The starting design is a 70-residue minibinder that rests three helices against a NUDIX domain protein from Nocardiopsis. All structures and binding changes described here are a computational model's predictions, and none has been observed experimentally.

Target sequence: MNESGGEARLSGEAALSVQVFPVREGRILLTRRGPDLPYAPGLWHAGVAGKVEPGEDVVTAALRESAEELGIEVSADDLRFVHVVHDGRGPRGWVHFFFLCHEWTGVPRNREPHKHDEIRWWSPDEPPVDMVDYCAAALRRILAGEVFSRRSG

Starting design: PINGAALLYGSKHMTKAERRGNRKDWKRMRALVRAFRTGNEKVFEAAREAMENFDDDDPDDFELDFEKYR

The binder's second helix lies across the target's strands, placing Trp26, Met29, Leu32 and Val33 on a nonpolar surface that includes target Val58, Val59, Phe81 and Phe97. The first helix sits by target His102 and Pro124, and the third reaches target His86, Phe148 and Arg150. Each step makes substitutions in the incumbent, the best binder design so far, and is judged against it.

Step 1, Ser11→Lys + Arg37→Asn, scores about level with the starting design, which remains the incumbent. Loop position 11 only grazes target His102 with either side chain. Arg37, in the second helix, lies against target Gly55 and hydrogen-bonds to the backbone of target Glu56, whereas the shorter asparagine finds no lasting partner. Those arginine contacts therefore seem dispensable.

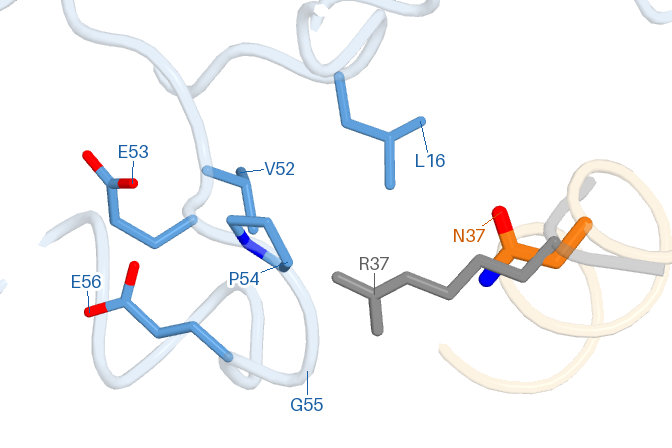
Arg37→Asn near target Gly55 and Glu56, with the old side chain in gray, the new one in orange and target residues in blue. Here and below, any dashes link polar atoms that lie close in one sampled model; the text follows the consensus of the predictions, so the two can differ.

Step 2 tries Asn22→Ile + Arg37→Met and scores far below the incumbent. Asn22, in the second helix, hydrogen-bonds to the backbone of target Leu79 and Phe81, which an isoleucine side chain cannot do. Methionine likewise cannot make Arg37's hydrogen bond. The variant cannot be placed reliably on the target, so its contacts are unknown. Step 1 casts suspicion on position 22, although methionine at 37 could also contribute.

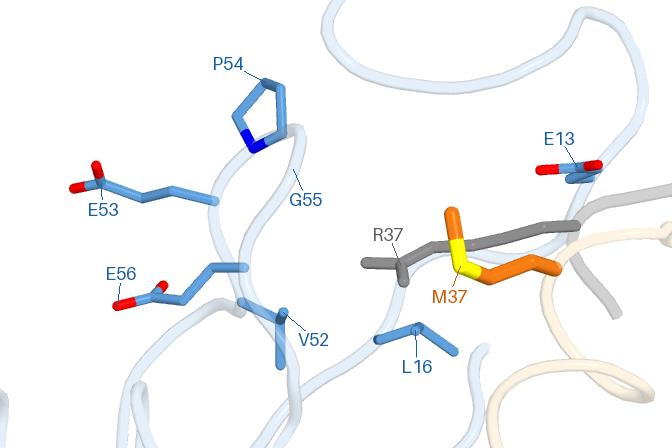
Arg37→Met, shown with target Leu16 and the stretch from Val52 to Glu56.

In step 3, Arg30→Met + Leu32→Met scores below the incumbent. These second-helix substitutions remove Arg30's salt bridge with target Asp57 and put a more flexible chain where Leu32 meets target Val84 and Phe97. No dependable bound arrangement emerges, and this pair alone cannot tell us which change is costly.

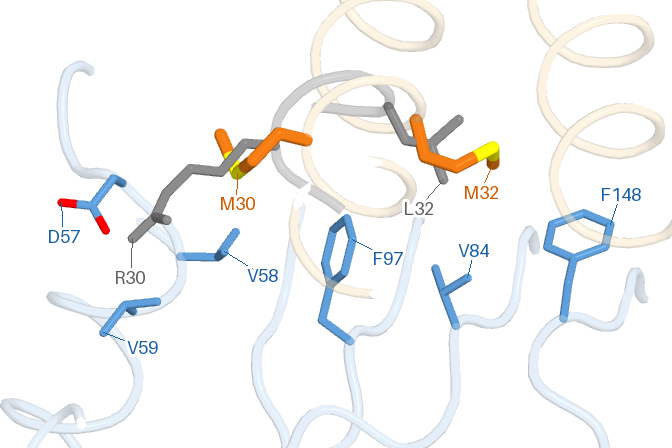
Arg30→Met + Leu32→Met, with target Asp57, Val84 and Phe97 among the residues drawn.

Step 4, Leu8→Phe + Arg48→Leu, scores above the incumbent, and both substitutions are carried forward. In the first helix, Leu8 reaches only target Pro124, while the larger phenylalanine also meets target Ile28, Leu100, Ile142 and Leu143, filling a hydrophobic pocket. In the third helix, Arg48 leans on target Phe148 but holds its positive charge near target Arg150. Leucine keeps the ring contact, adds target His86 and removes the like-charge pairing. Better burial and less repulsion are both plausible causes, and their shares cannot be separated.

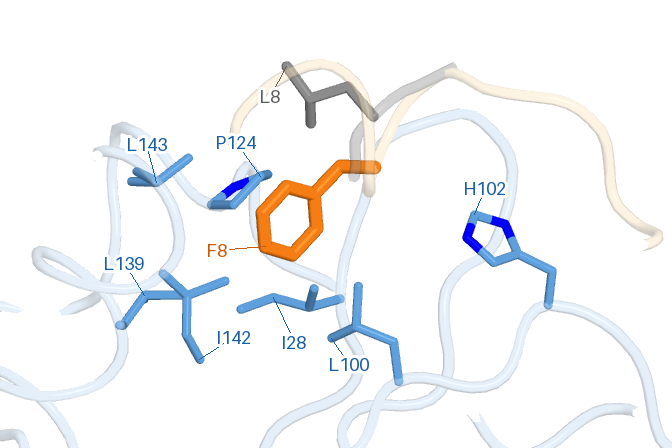
Leu8→Phe among target Ile28, Leu100, Pro124, Ile142 and Leu143.

With Asp25→Leu, step 5 scores far above the incumbent and replaces it. Asp25, in the second helix, presses a charged group against target Phe81. Leucine offers that ring a hydrocarbon surface and also reaches target Val147. Stripping water from a carboxylate is expensive when no polar partner compensates, so the gain probably comes from removing that penalty and adding nonpolar packing. Elsewhere, binder Lys12 gains a salt bridge with target Glu103, and binder Asn22 loses its hydrogen bond to target Leu79.

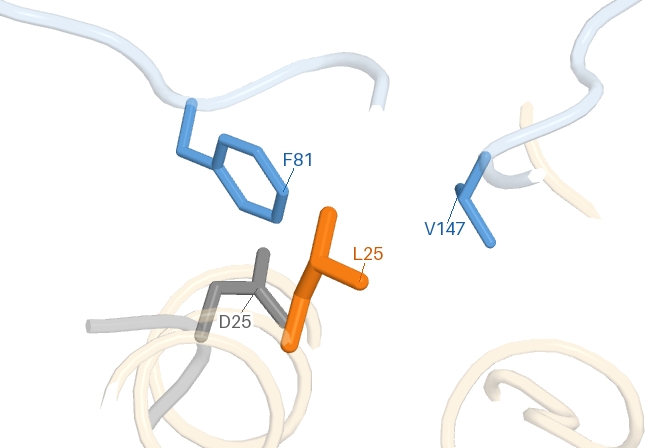
Asp25→Leu beside target Phe81 and Val147.

Step 6 combines Asn22→Gln + Phe36→Ser and scores above the incumbent, so both are kept. By now Asn22 only brushes the target. Glutamine, one carbon longer, lies against target Arg80 and hydrogen-bonds to the backbone of target Phe81. Farther along the helix, serine gives up most of Phe36's contact with a patch that includes target Ala14, Leu16, Arg92 and Val95, while binder Trp26, Met29 and Leu32 each gain packing. The helix may settle better with a longer polar reach at one end and less bulk at the other, but neither substitution is tested alone.

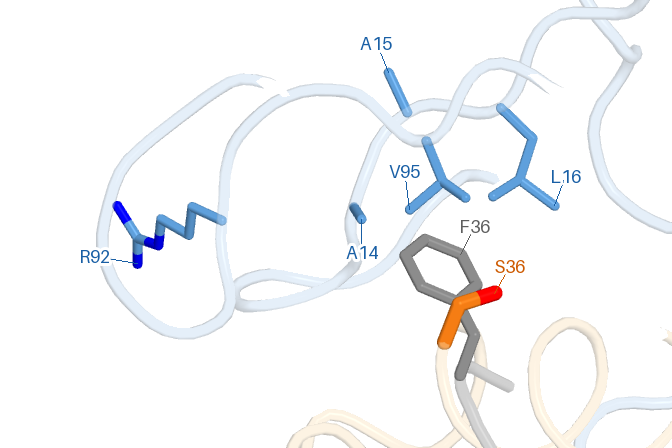
Phe36→Ser, shown with target Ala14, Ala15, Leu16, Arg92 and Val95.

Phe8→Tyr + Trp26→Ile, step 7, scores below the incumbent. Tyrosine leaves the pocket that Phe8 fills and merely skims target His102 and Asp125, while binder Leu7 shifts onto part of the vacated surface. A hydroxyl is presumably unwelcome among the pocket's hydrocarbons. Meanwhile, Trp26 spans target Val59, Leu79, Phe81 and Phe99, of which the smaller isoleucine retains only Phe81. Either loss could explain the drop.

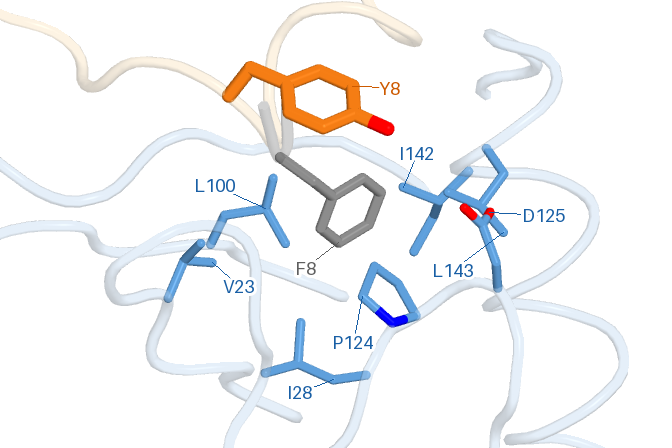
Phe8→Tyr, with target Ile28, Leu100, Pro124, Asp125 and Leu143 in view.

Step 8 makes Trp26→Phe alone and scores on a par with the incumbent, so tryptophan stays. Phenylalanine misses target Leu79 but still covers target Val59, Phe81 and Phe99. A single aromatic ring appears to be enough for this surface.

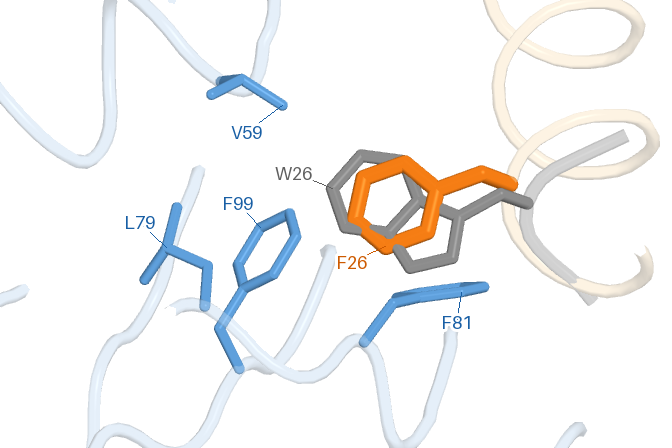
Trp26→Phe beside target Val59, Leu79, Phe81 and Phe99.

Step 9, Leu48→Ala + Glu49→Arg, scores about the same and is not kept. In the third helix, alanine still touches target Phe148 but no longer reaches target His86. Glu49 has only a faint contact with target Arg150, and arginine makes no steady one. Binder Glu52 also loses its salt bridge with target Arg150. The tolerance suggests that leucine's bulk at 48 is not essential.

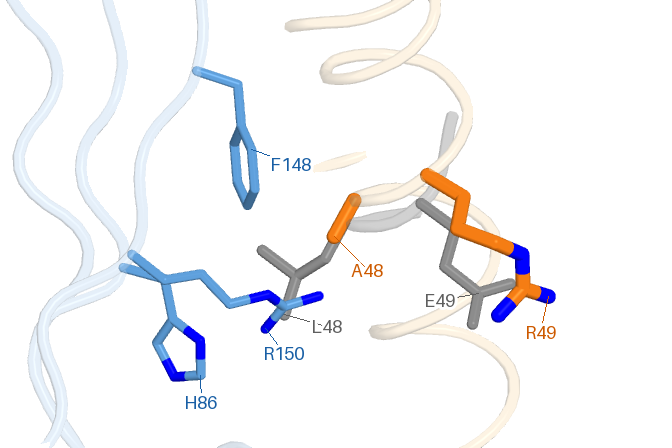
Leu48→Ala + Glu49→Arg near target His86, Phe148 and Arg150.

In step 10, Gly39→Asn scores level with the incumbent, which stands. Gly39 sits in the loop between the second and third helices, just brushing target Gly12 and Glu13. Asparagine extends that light touch to target Arg9 and Ser11 without forming a firm interaction, which may be why little changes.

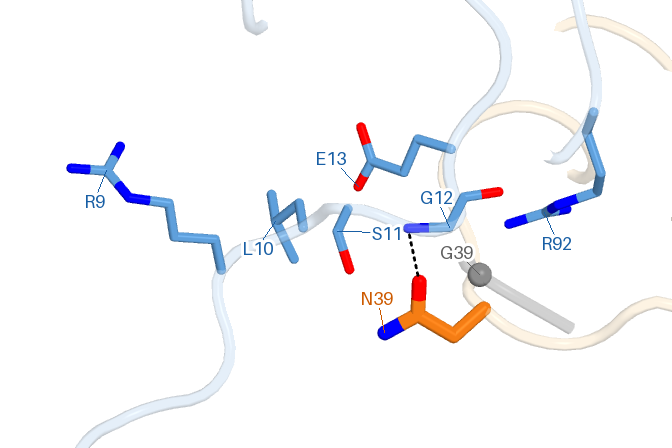
Gly39→Asn alongside target residues Arg9 to Glu13 and Arg92.

Step 11 tests Arg30→Leu, which scores neither clearly above nor below the incumbent and is set aside. Arg30 has a salt bridge with target Asp57 in the starting design, but in the incumbent it has no stable contact, and leucine makes none either. A residue's role can shift as the design around it changes.

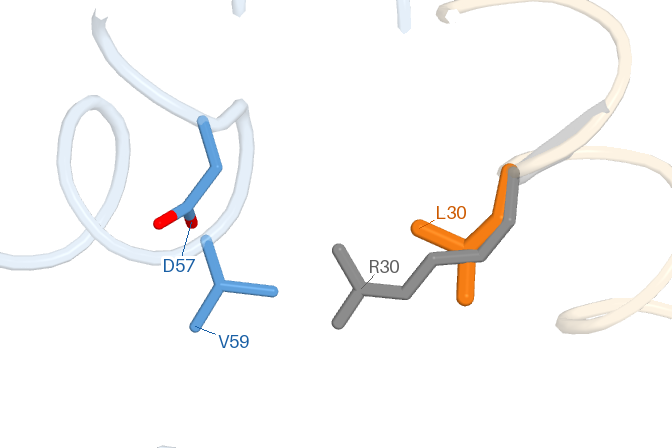
Arg30→Leu, shown with target Asp57 and Val59.

Gly39→Leu, in step 12, scores far below the incumbent. Glycine has very little target contact to lose, and the variant has no trustworthy placement, so contacts do not explain the fall. Since asparagine is similar in size and is tolerated, bulk alone is an unlikely cause. A hydrophobic side chain may suit this loop or its polar surroundings poorly.

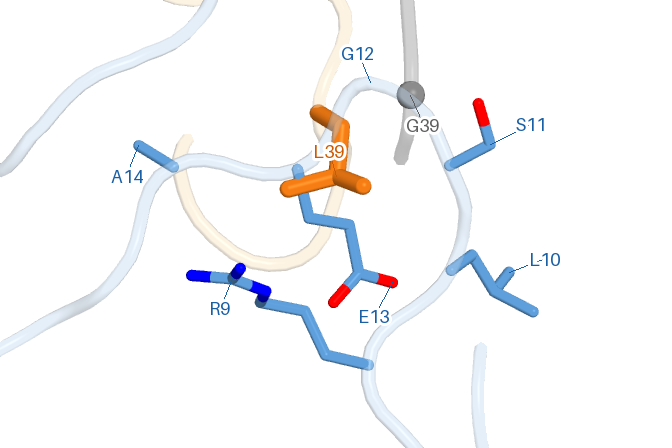
Gly39→Leu laid onto the earlier design's pose, near target residues Arg9 to Ala14.

Step 13, Ser36→His + Arg37→Glu, scores roughly even with the incumbent and is not adopted. Where serine hardly reaches the target, histidine hydrogen-bonds to the backbone of target Ala14 and rests on target Leu16. Glutamate loses Arg37's contacts with target Gly55 and Glu56. The gain and loss may cancel, or this end of the helix may simply contribute little.

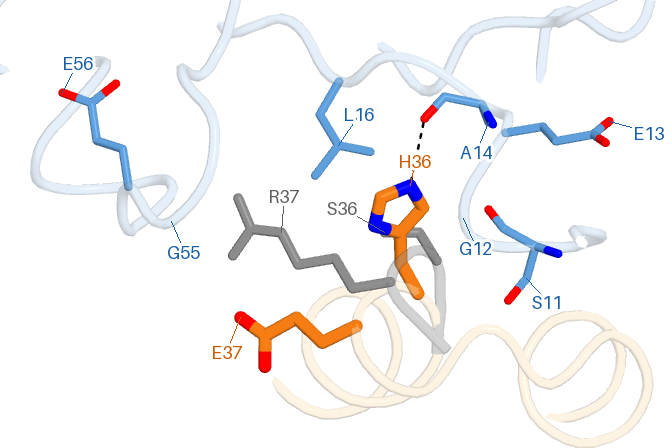
Ser36→His + Arg37→Glu, with target Ala14, Leu16, Gly55 and Glu56 in view.

Step 14 introduces Met29→Tyr + Phe44→Tyr and scores below the incumbent. Tyr29 keeps methionine's contacts with target Val58, Phe81 and Phe97 but misses Phe99, and nearby binder Trp26 loses target Leu79, Phe81 and Phe99. In the third helix, Tyr44 stays on target His86 and Val95, adding a hydrogen bond to the histidine and losing target Ala14. One reading is that a rigid ring at 29 disturbs its neighbor's packing, although position 44 may share the blame.

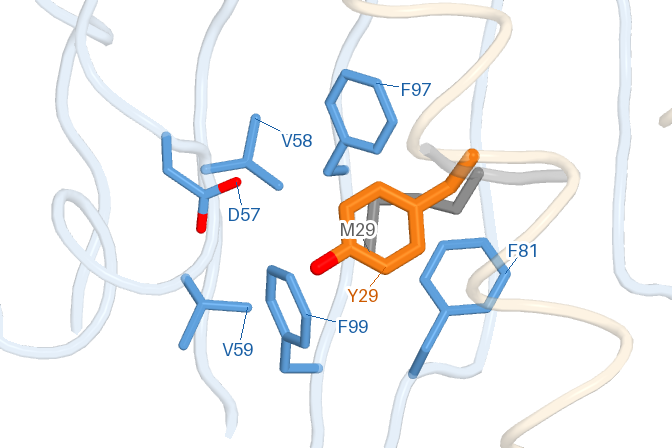
Met29→Tyr among target Val58, Phe81, Phe97 and Phe99.

In step 15, Arg30→Met + Gly39→Glu scores much like the incumbent, which is retained. Methionine just grazes target Asp57, glutamate lightly touches target Ser11 and Arg92, and the backbone of binder Thr38 gains a hydrogen bond to target Arg92. Position 39 again accepts a polar residue. Tolerance of Met30 also points toward Leu32→Met as the problem in step 3, with the caveat that Arg30 has a salt bridge to lose in that earlier background.

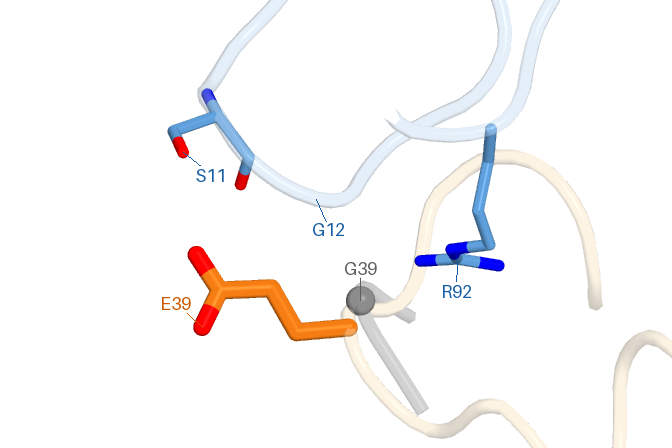
Gly39→Glu near target Ser11, Gly12 and Arg92.

Step 16, Leu25→Glu + Arg37→Leu, scores far below the incumbent. Glutamate returns a carboxylate to the position where Leu25 meets target Phe81 and Val147, and leucine at 37 cannot make arginine's hydrogen bond to target Glu56. The variant's position on the target is too uncertain to give contacts. Step 5 makes the charge at 25 a likely cause, but both variants with a hydrophobic residue at 37 fare badly, so that substitution cannot be cleared.

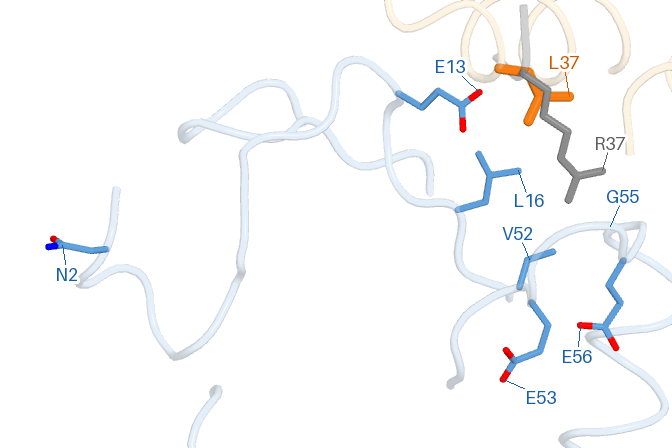
Arg37→Leu, shown with target Leu16, Val52, Glu53, Gly55 and Glu56.

The best design overall is the one from step 6, carrying Leu8→Phe + Asn22→Gln + Asp25→Leu + Phe36→Ser + Arg48→Leu. It scores far above the starting design, and its interface is predicted with confidence.

Final design: PINGAALFYGSKHMTKAERRGQRKLWKRMRALVRASRTGNEKVFEAALEAMENFDDDDPDDFELDFEKYR

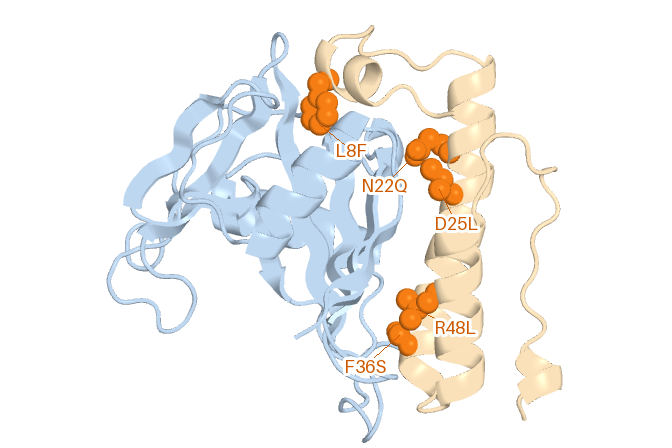
The whole final complex, with the target in pale blue, the binder in pale orange and the side chains that differ from the start as orange spheres.

Against this target, the predictions chiefly favor a continuous nonpolar face on the binder's second helix, covering target Phe81, Phe97 and Phe99 and their neighbors. Leucine at 25 has the clearest support, joined by an aromatic ring at 26, methionine at 29, leucine at 32 and the unvaried Val33. On the flanks, the favored design puts Phe8 in the pocket around target Leu100 and Ile142, Phe44 against target His86, and leucine at 48 near target Phe148 and Arg150, where alanine also serves. At 22 it uses glutamine to hydrogen-bond to the target's backbone. Many of these preferences rest on paired substitutions and are less certain for it.

Binder positions 30, 36 and 49 appear more permissive, and 37 and 39 accept the polar replacements tried. The predictions argue against an acidic residue at 25 and leucine at 39 and, more tentatively, against tyrosine at 8, 29 or 44, loss of the ring at 26, a positive charge at 48, and hydrophobic residues at 22 or 37.